# A helical minibinder on a PTS sugar transporter IIB subunit

## The starting interface

The target was subunit IIB of a PTS sugar transporter from Clostridia.

Target sequence: MKIITVCGMGLGTSLMMKMNIESVLKKLGKSAQIDNVDLGSIKGVDADLIIASKEMETRLNSLKCPKIFINNLIDQSELEQKLRDFFKN

Starting design: SPDPEEFMAAFANPAMVRLMARRVRESVANGDSFFDIFKRHARRAVRRFRRPERRRRILLRRAREMLRLAREDPSGDSAEIIAFFEEIIRELQ

This is the structural model for those sequences.
């Protein structure tokens, strides 16, 4: 399974997101390859899920890949619930 | 798997140090795995960048900043956080 995070403003936000996703996946007993991709490269990305901050939504809406948007970058509760919903079944 | 260039870029950003310090404290307090994951990323970055003098000095400065924040935290038990950053600083000196 491949998850892509997208760089927004600030270089560290995607890394924080990546580490939070890894922490939640470990809690859920799931594993995934998590990579960060720049907006300039996002069109060619083949992924099972894109996770990004909410302000990126208008830039990513045209992509067909499933997407999760997070309002608070470091909020484990929001991220956990949305990942549980994604893995439902 | 950890990317040392990605960690270096984030950790070199002074605005991110405060956010990282907060999240690390929360991880220790609530017992989630974020700090264990952070430590794995940090150790790989230290091994990659301990030779290049400029990058080593940046990592050392940020590690000292994280250590200071952990020691100043009035909320409680920062011993694990302090021990980790003391280890990292010793490796970078």
């Amino acid at each position: 399974m491949k998850i892509i995070t997208v760089c927004g403003m600030g270089l560290g936000t995607s890394l924080m997101m990546k580490m939070n996703i890894e922490s939640v996946l470990k809690k859920l007993g799931k594993s995934a390859q998590i990579d960060n991709v720049d907006l300039g490269s996002i069109k060619g990305v083949d992924a099972d899920l894109i996770i990004a901050s909410k302000e990126m939504e208008t830039r990513l809406n045209s992509l067909k890949c499933p997407k999760i948007f997070i309002n608070n970058l470091i909020d484990q509760s929001e991220l956990e619930q949305k990942l549980r919903d994604f893995f439902k079944n | 798997s950890p990317d040392p260039e990605e960690f270096m870029a984030a950790f070199a950003n002074p605005a991110m140090v405060r956010l990282m310090a907060r999240r690390v404290r929360e991880s220790v307090a609530n017992g989630d795995s974020f700090f264990d994951i952070f430590k794995r990323h940090a150790r790989r970055a230290v091994r990659r960048f301990r030779r290049p003098e400029r990058r080593r000095r940046i990592l050392l400065r940020r590690a000292r900043e994280m250590l200071r924040l952990a020691r100043e935290d009035p909320s409680g038990d920062s011993a694990e956080i302090i021990a980790f950053f003391e280890e990292i600083i010793r490796e970078l000196q």

Every complex described here was modelled, so both structures and binding outcomes are predictions, not measurements.

The 93-residue binder laid three helices against the target. On helix 1, E6, F7 and A10 gathered around target L15, with E6 also forming a salt bridge to target K18. On helix 2, M16, M20 and R23 met target M16. On helix 3, F34, I37, F38 and H41 surrounded target M19, while R40 paired with target E22.

## Around target M16, M19 and S23

The first candidate combined S1A, at the N-terminus, with L19A in helix 2. Once these were adopted, the binder was predicted to bind far more loosely. S1 had made no lasting contact and L19 had only grazed target M16, yet the variant could not be placed reliably on the target. Shortening the leucine may have disturbed the binder's own packing, though neither mutation was tested alone.

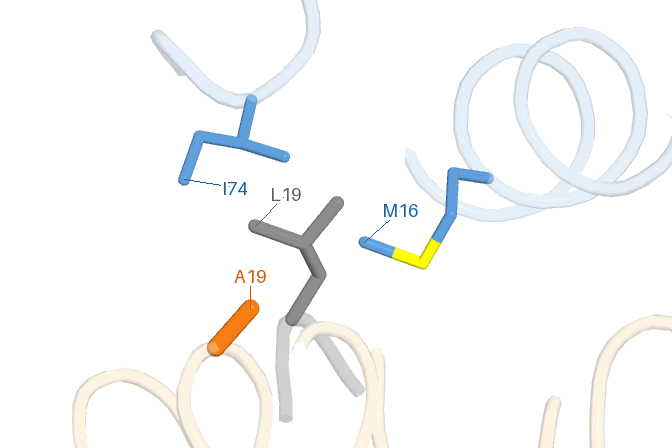
L19A, overlaid on the earlier pose near target M16 and I74, with the old side chain gray, the new one orange and target residues blue. Here and below, any dashes link polar atoms that lie close in one sampled model; a bond that most other predictions lack is treated as absent in the text.

With F34V and I37N in helix 3, the modelled binder held the target about as firmly. F34 had covered target M16, M19 and N20, whereas valine reached only M19. Asparagine gave up I37's contact with target S23 but hydrogen-bonded to the target M19 backbone. New polar contacts may have offset the lost packing. The starting design was retained.

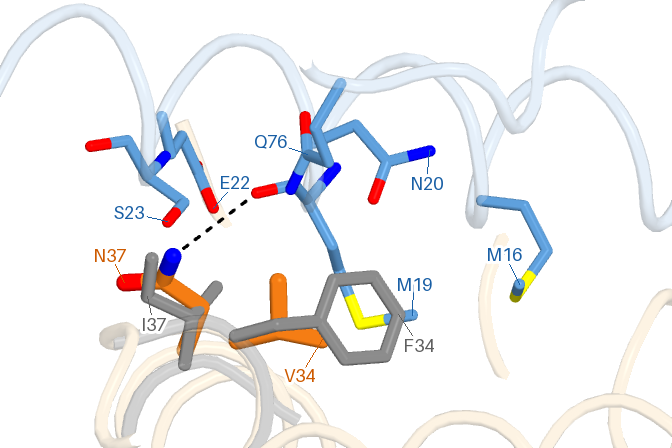
F34V and I37N beside target M16, M19, N20, E22, S23 and Q76.

In the model, A9V in helix 1 and S33A in helix 3 left the binder better at binding. Valine packed against target L11, which alanine had hardly reached, while position 33 lost its hydrogen bond to target S23 and most of its contact with target K26. Extra hydrophobic contact or alanine's preference for helices could have contributed. This became the best design so far.

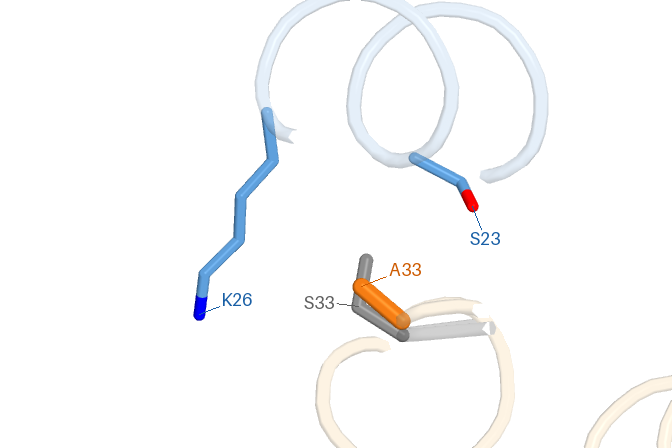
S33A beside target S23 and K26.

In the presence of R22Q in helix 2 and F38D in helix 3, predicted binding appeared greatly diminished. R22 had brushed target I74 and F38 had rested on target M19, but no dependable complex emerged for the variant. A charged carboxylate plausibly suited that hydrophobic site poorly, although R22Q may have shared responsibility. Both were dropped.

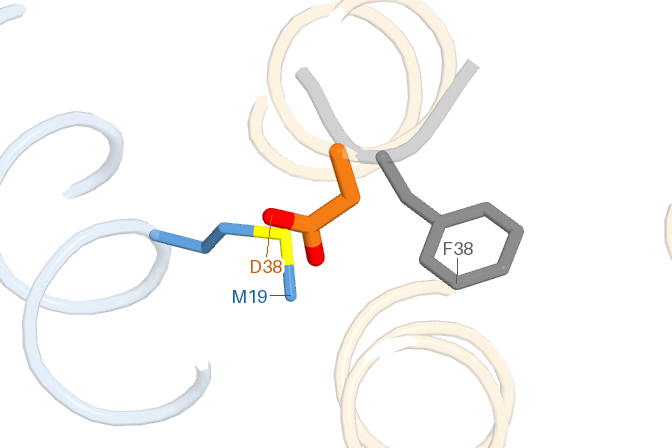
F38D, overlaid on the earlier pose beside target M19.

L19R with F38R was expected to weaken binding severely, and was rejected. The hydrophobic side chains facing target M16 and M19 both became long and charged, and the model again found no convincing placement. The cost of burying charge was a likely explanation.

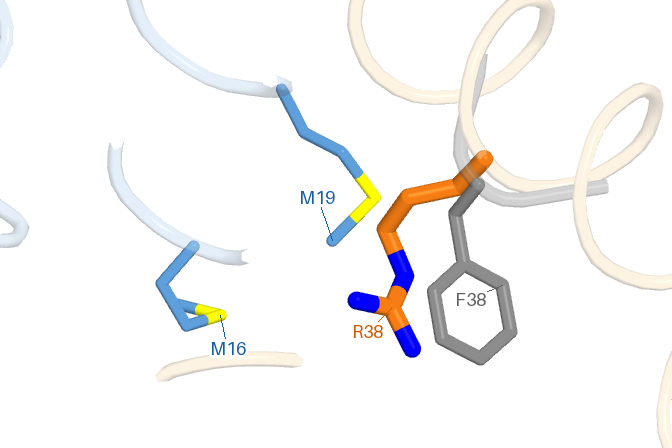
F38R, overlaid on the earlier pose near target M16 and M19.

## Helix 2 and the target's I74 loop

Once E26Q was adopted in helix 2, the binder was predicted to bind more tightly. Glutamine, like glutamate, only skimmed target I74. Nearby, however, binder L19 now packed on that isoleucine, and binder R23 hydrogen-bonded to its backbone and to target Q76. Removing the negative charge may have let the helix settle against the loop. E26Q joined A9V and S33A in the best design so far.

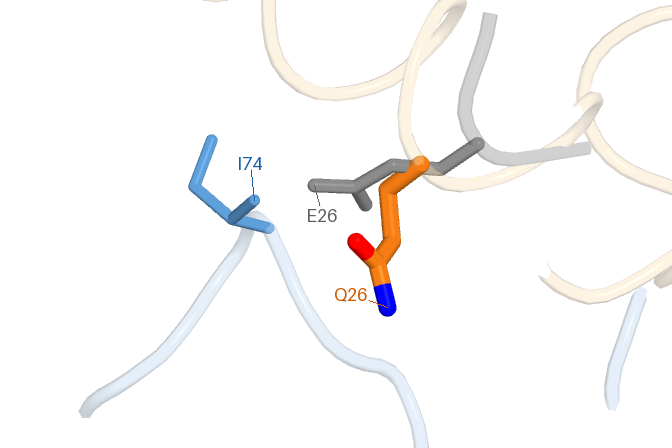
E26Q beside target I74.

With R23K in helix 2, the modelled binder held the target less firmly. Lysine preserved the packing on target M16 and I74 and the hydrogen bonds to target N20 and the I74 backbone, but missed target Q76. Binder D32 also lost touch with Q76. Arginine's broad guanidinium group seemed better able to bridge these partners, and it stayed.

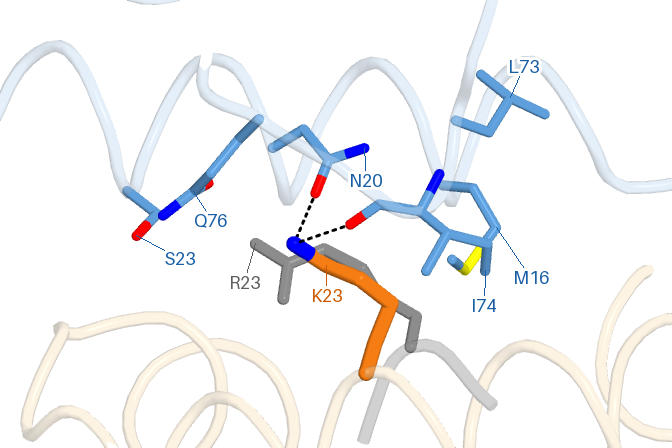
R23K among target M16, N20, S23, L73, I74 and Q76.

In the model, H41Y in helix 3 left the binder no better or worse at binding. Histidine had packed on target M19, and tyrosine additionally reached target L15 and hydrogen-bonded to target E22. The wider footprint brought no evident gain, so it was not kept.

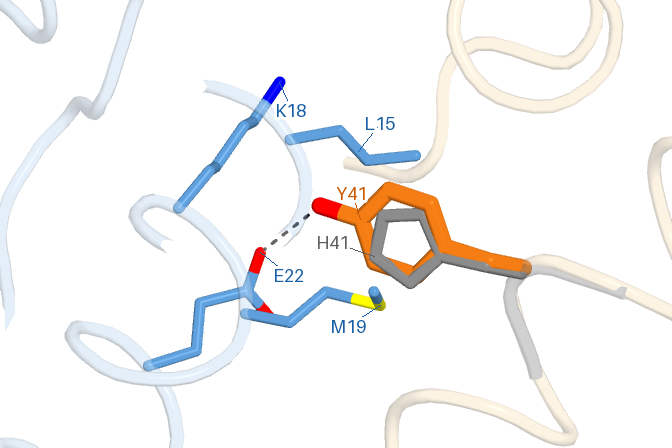
H41Y beside target L15, K18, M19 and E22.

In the presence of R22N in helix 2, predicted binding appeared diminished. In the best design so far, R22 packed on target I74, but the shorter asparagine made no lasting contact. Binder R23 also lost its bond to the I74 backbone, suggesting that the long side chain at 22 helped seat its neighbor. R22 was retained.

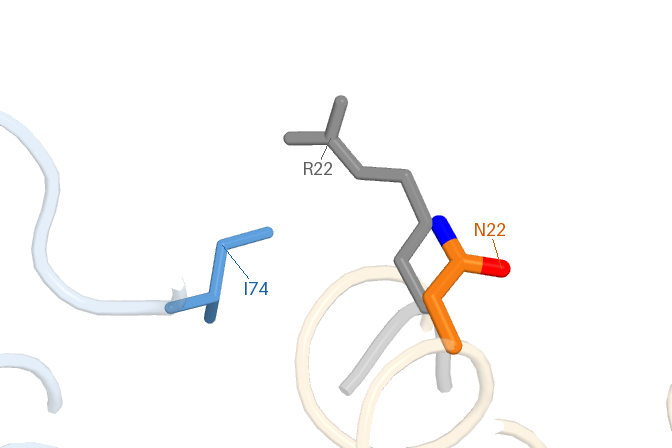
R22N near target I74.

## The binder's loops and the helical face

P74T, in a binder loop, was expected to leave binding as it was. Neither proline nor threonine had a persistent contact with the target, consistent with a position outside the interface. It was not carried forward.

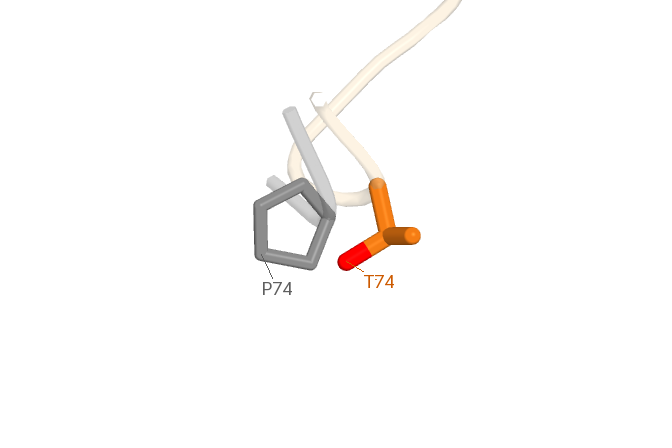
P74T, with no target residue close enough to draw.

Once E6R in helix 1 was adopted together with H41Y, the binder was predicted to bind much as before. Position 6 traded its contact with target L15 and its salt bridge to target K18 for packing on target N36, while tyrosine again reached target L15 and E22. Either the salt bridge was dispensable or other contacts compensated. Neither mutation was kept.

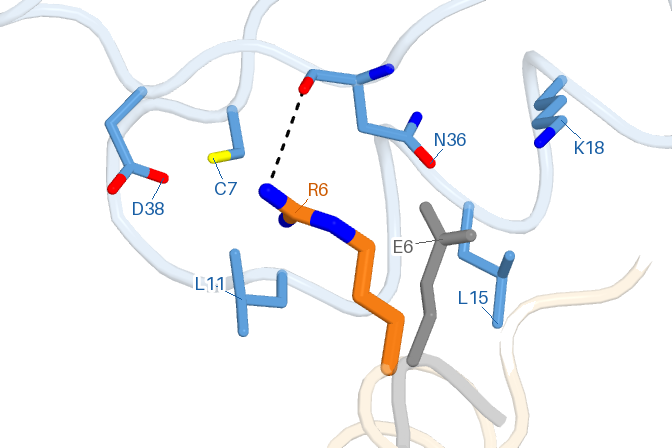
E6R near target C7, L11, L15, K18, N36 and D38.

With R23V in helix 2, the modelled binder held the target less firmly. Valine still packed on target M16 and I74, but its side chain could make none of arginine's hydrogen bonds. As with lysine, the packing survived and binding suffered, pointing to the full polar network as arginine's advantage. R23 stayed.

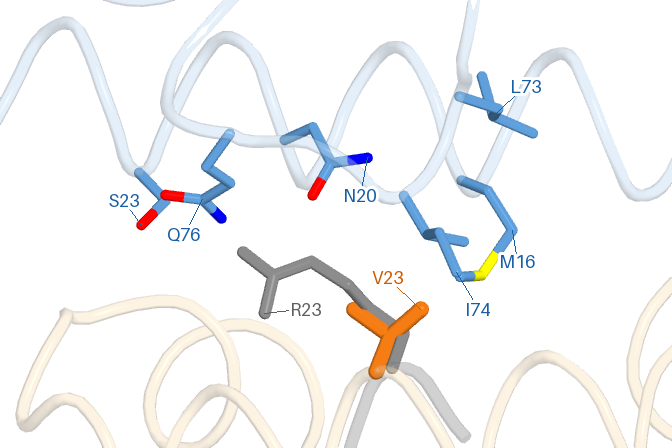
R23V among target M16, N20, S23, L73, I74 and Q76.

In the model, E6Q in helix 1 and L19V in helix 2 left the binder worse at binding. Glutamine lost the salt bridge to target K18, although binder D3 formed one instead. Valine kept leucine's contact with target I74 but fell short of target M16. Since an earlier candidate had tolerated losing E6, L19V was the likelier cause, though it was not isolated. Both were discarded.

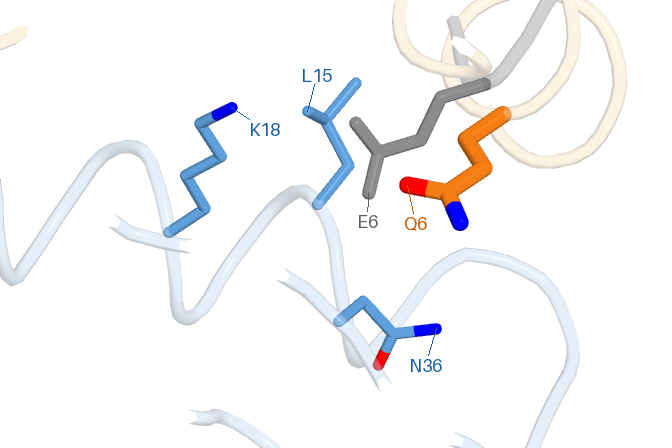
E6Q near target L15, K18 and N36.

In the presence of E6K in helix 1 and I37W in helix 3, predicted binding appeared sharply diminished. Lysine lost the salt bridge to target K18 and scarcely reached target L15. Tryptophan kept contact with target E22 but left target M19 and S23, and binder R40 lost its salt bridge to E22. The ring may have been too bulky where the smaller asparagine had fitted, but the two effects could not be separated. The pair was rejected.

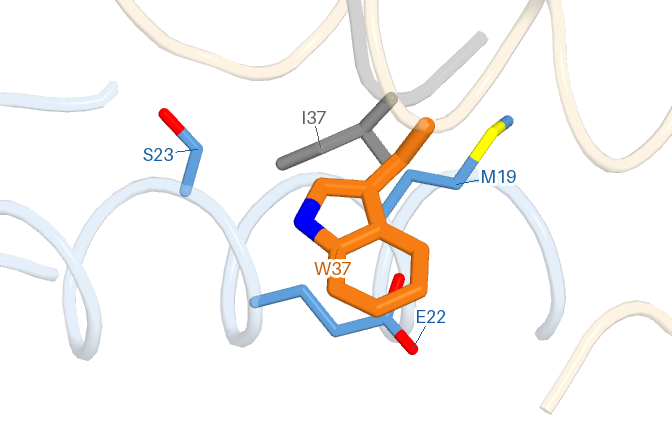
I37W beside target M19, E22 and S23.

P52I, in a binder loop, was expected to leave binding unchanged. Neither residue engaged the target steadily, so the added hydrophobic surface apparently had no partner there. Proline was retained.

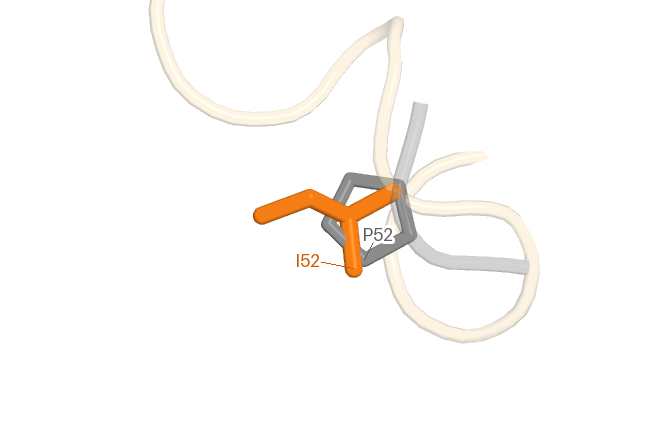
P52I, with no target residue close enough to draw.

## The hydrophobic patch and its edges

Once F34Y was adopted in helix 3, the binder was predicted to bind about as before. Tyrosine kept the packing on target M19 and N20 and the backbone hydrogen bond to target S23. It lost target M16, which binder M20 now contacted. Like the earlier valine, it suggested some latitude at this position, but it was not kept.

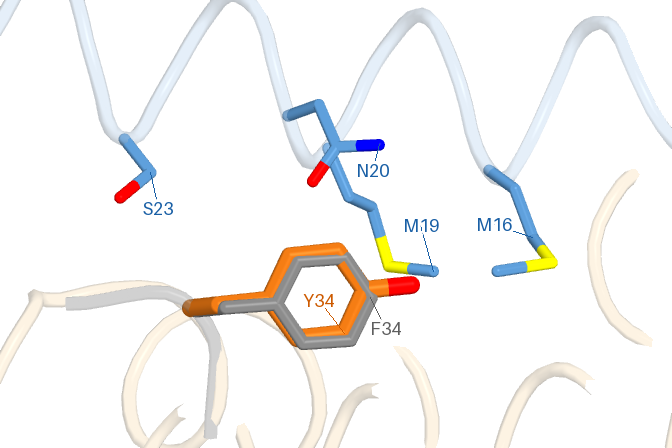
F34Y beside target M16, M19, N20 and S23.

With V9A in helix 1 and Q26L in helix 2, the modelled binder held the target about as firmly. Alanine now also packed on target L11, casting doubt on any need for valine. Leucine lay against target I74 and D75, where glutamine had made only glancing contact. Both residues at 26 were uncharged, which fitted the idea that losing glutamate had mattered. The best design so far was unchanged.

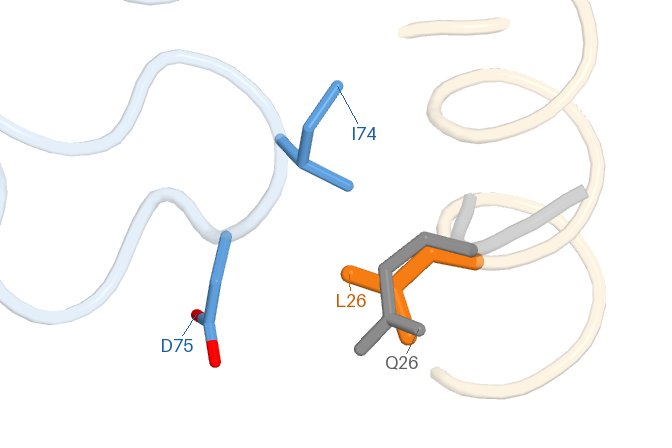
Q26L beside target I74 and D75.

In the model, M20L in helix 2 together with H41Y left the binder no better or worse at binding. Leucine, like methionine, only brushed the area around target M16. Tyrosine again added target L15 and a hydrogen bond to target E22, while binder L19 lost its packing on target I74. The pair was not carried forward.

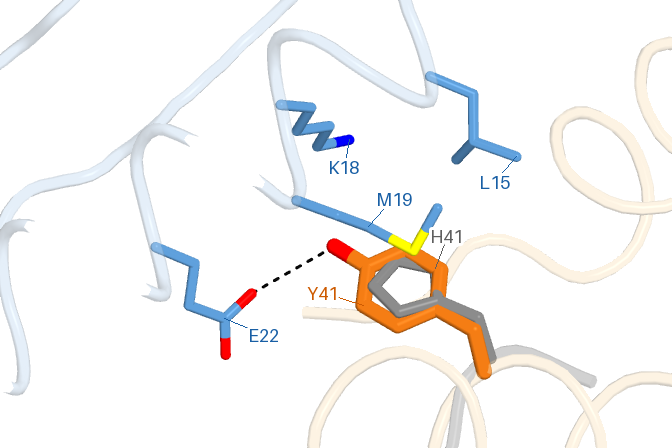
H41Y beside target L15, K18, M19 and E22.

## What the target wants from a binder

The best design overall carried A9V, E26Q and S33A. It was predicted to bind better than the starting design, with a confidently modelled interface.

Final design: SPDPEEFMVAFANPAMVRLMARRVRQSVANGDAFFDIFKRHARRAVRRFRRPERRRRILLRRAREMLRLAREDPSGDSAEIIAFFEEIIRELQ

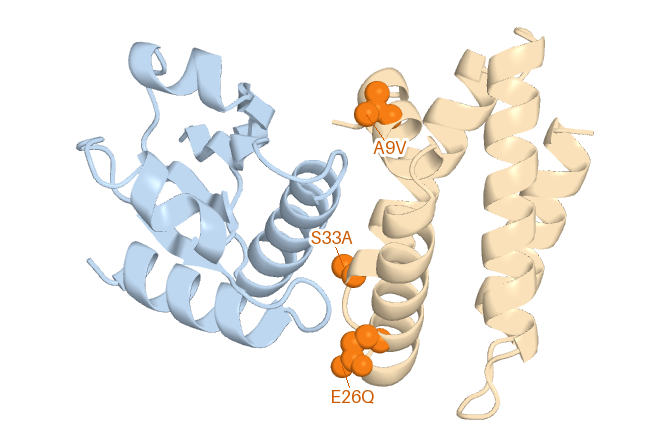
The final complex, with the target pale blue, the binder pale orange and side chains that differ from the start shown as orange spheres.

The predictions favored hydrophobic cover for target L11, L15, M16 and M19, supplied by binder F7, V9, A10, M16, L19, F34, I37 and F38. Leucine at 19 and phenylalanine at 38 looked safest, although their replacements always came with other mutations. The clearest single-mutation evidence lay around target I74. There the predictions favored a long side chain at binder position 22, an uncharged one at 26, and arginine at 23 to link target N20, Q76 and the I74 backbone.

Binder positions 20, 34 and 41 tolerated the changes tried, as did loop positions 52 and 74, and extra contacts did not by themselves improve predicted binding. The models argued against shortening 19, 22 or 23 and, less directly, against charge at 19 or 38 and a bulky ring at 37.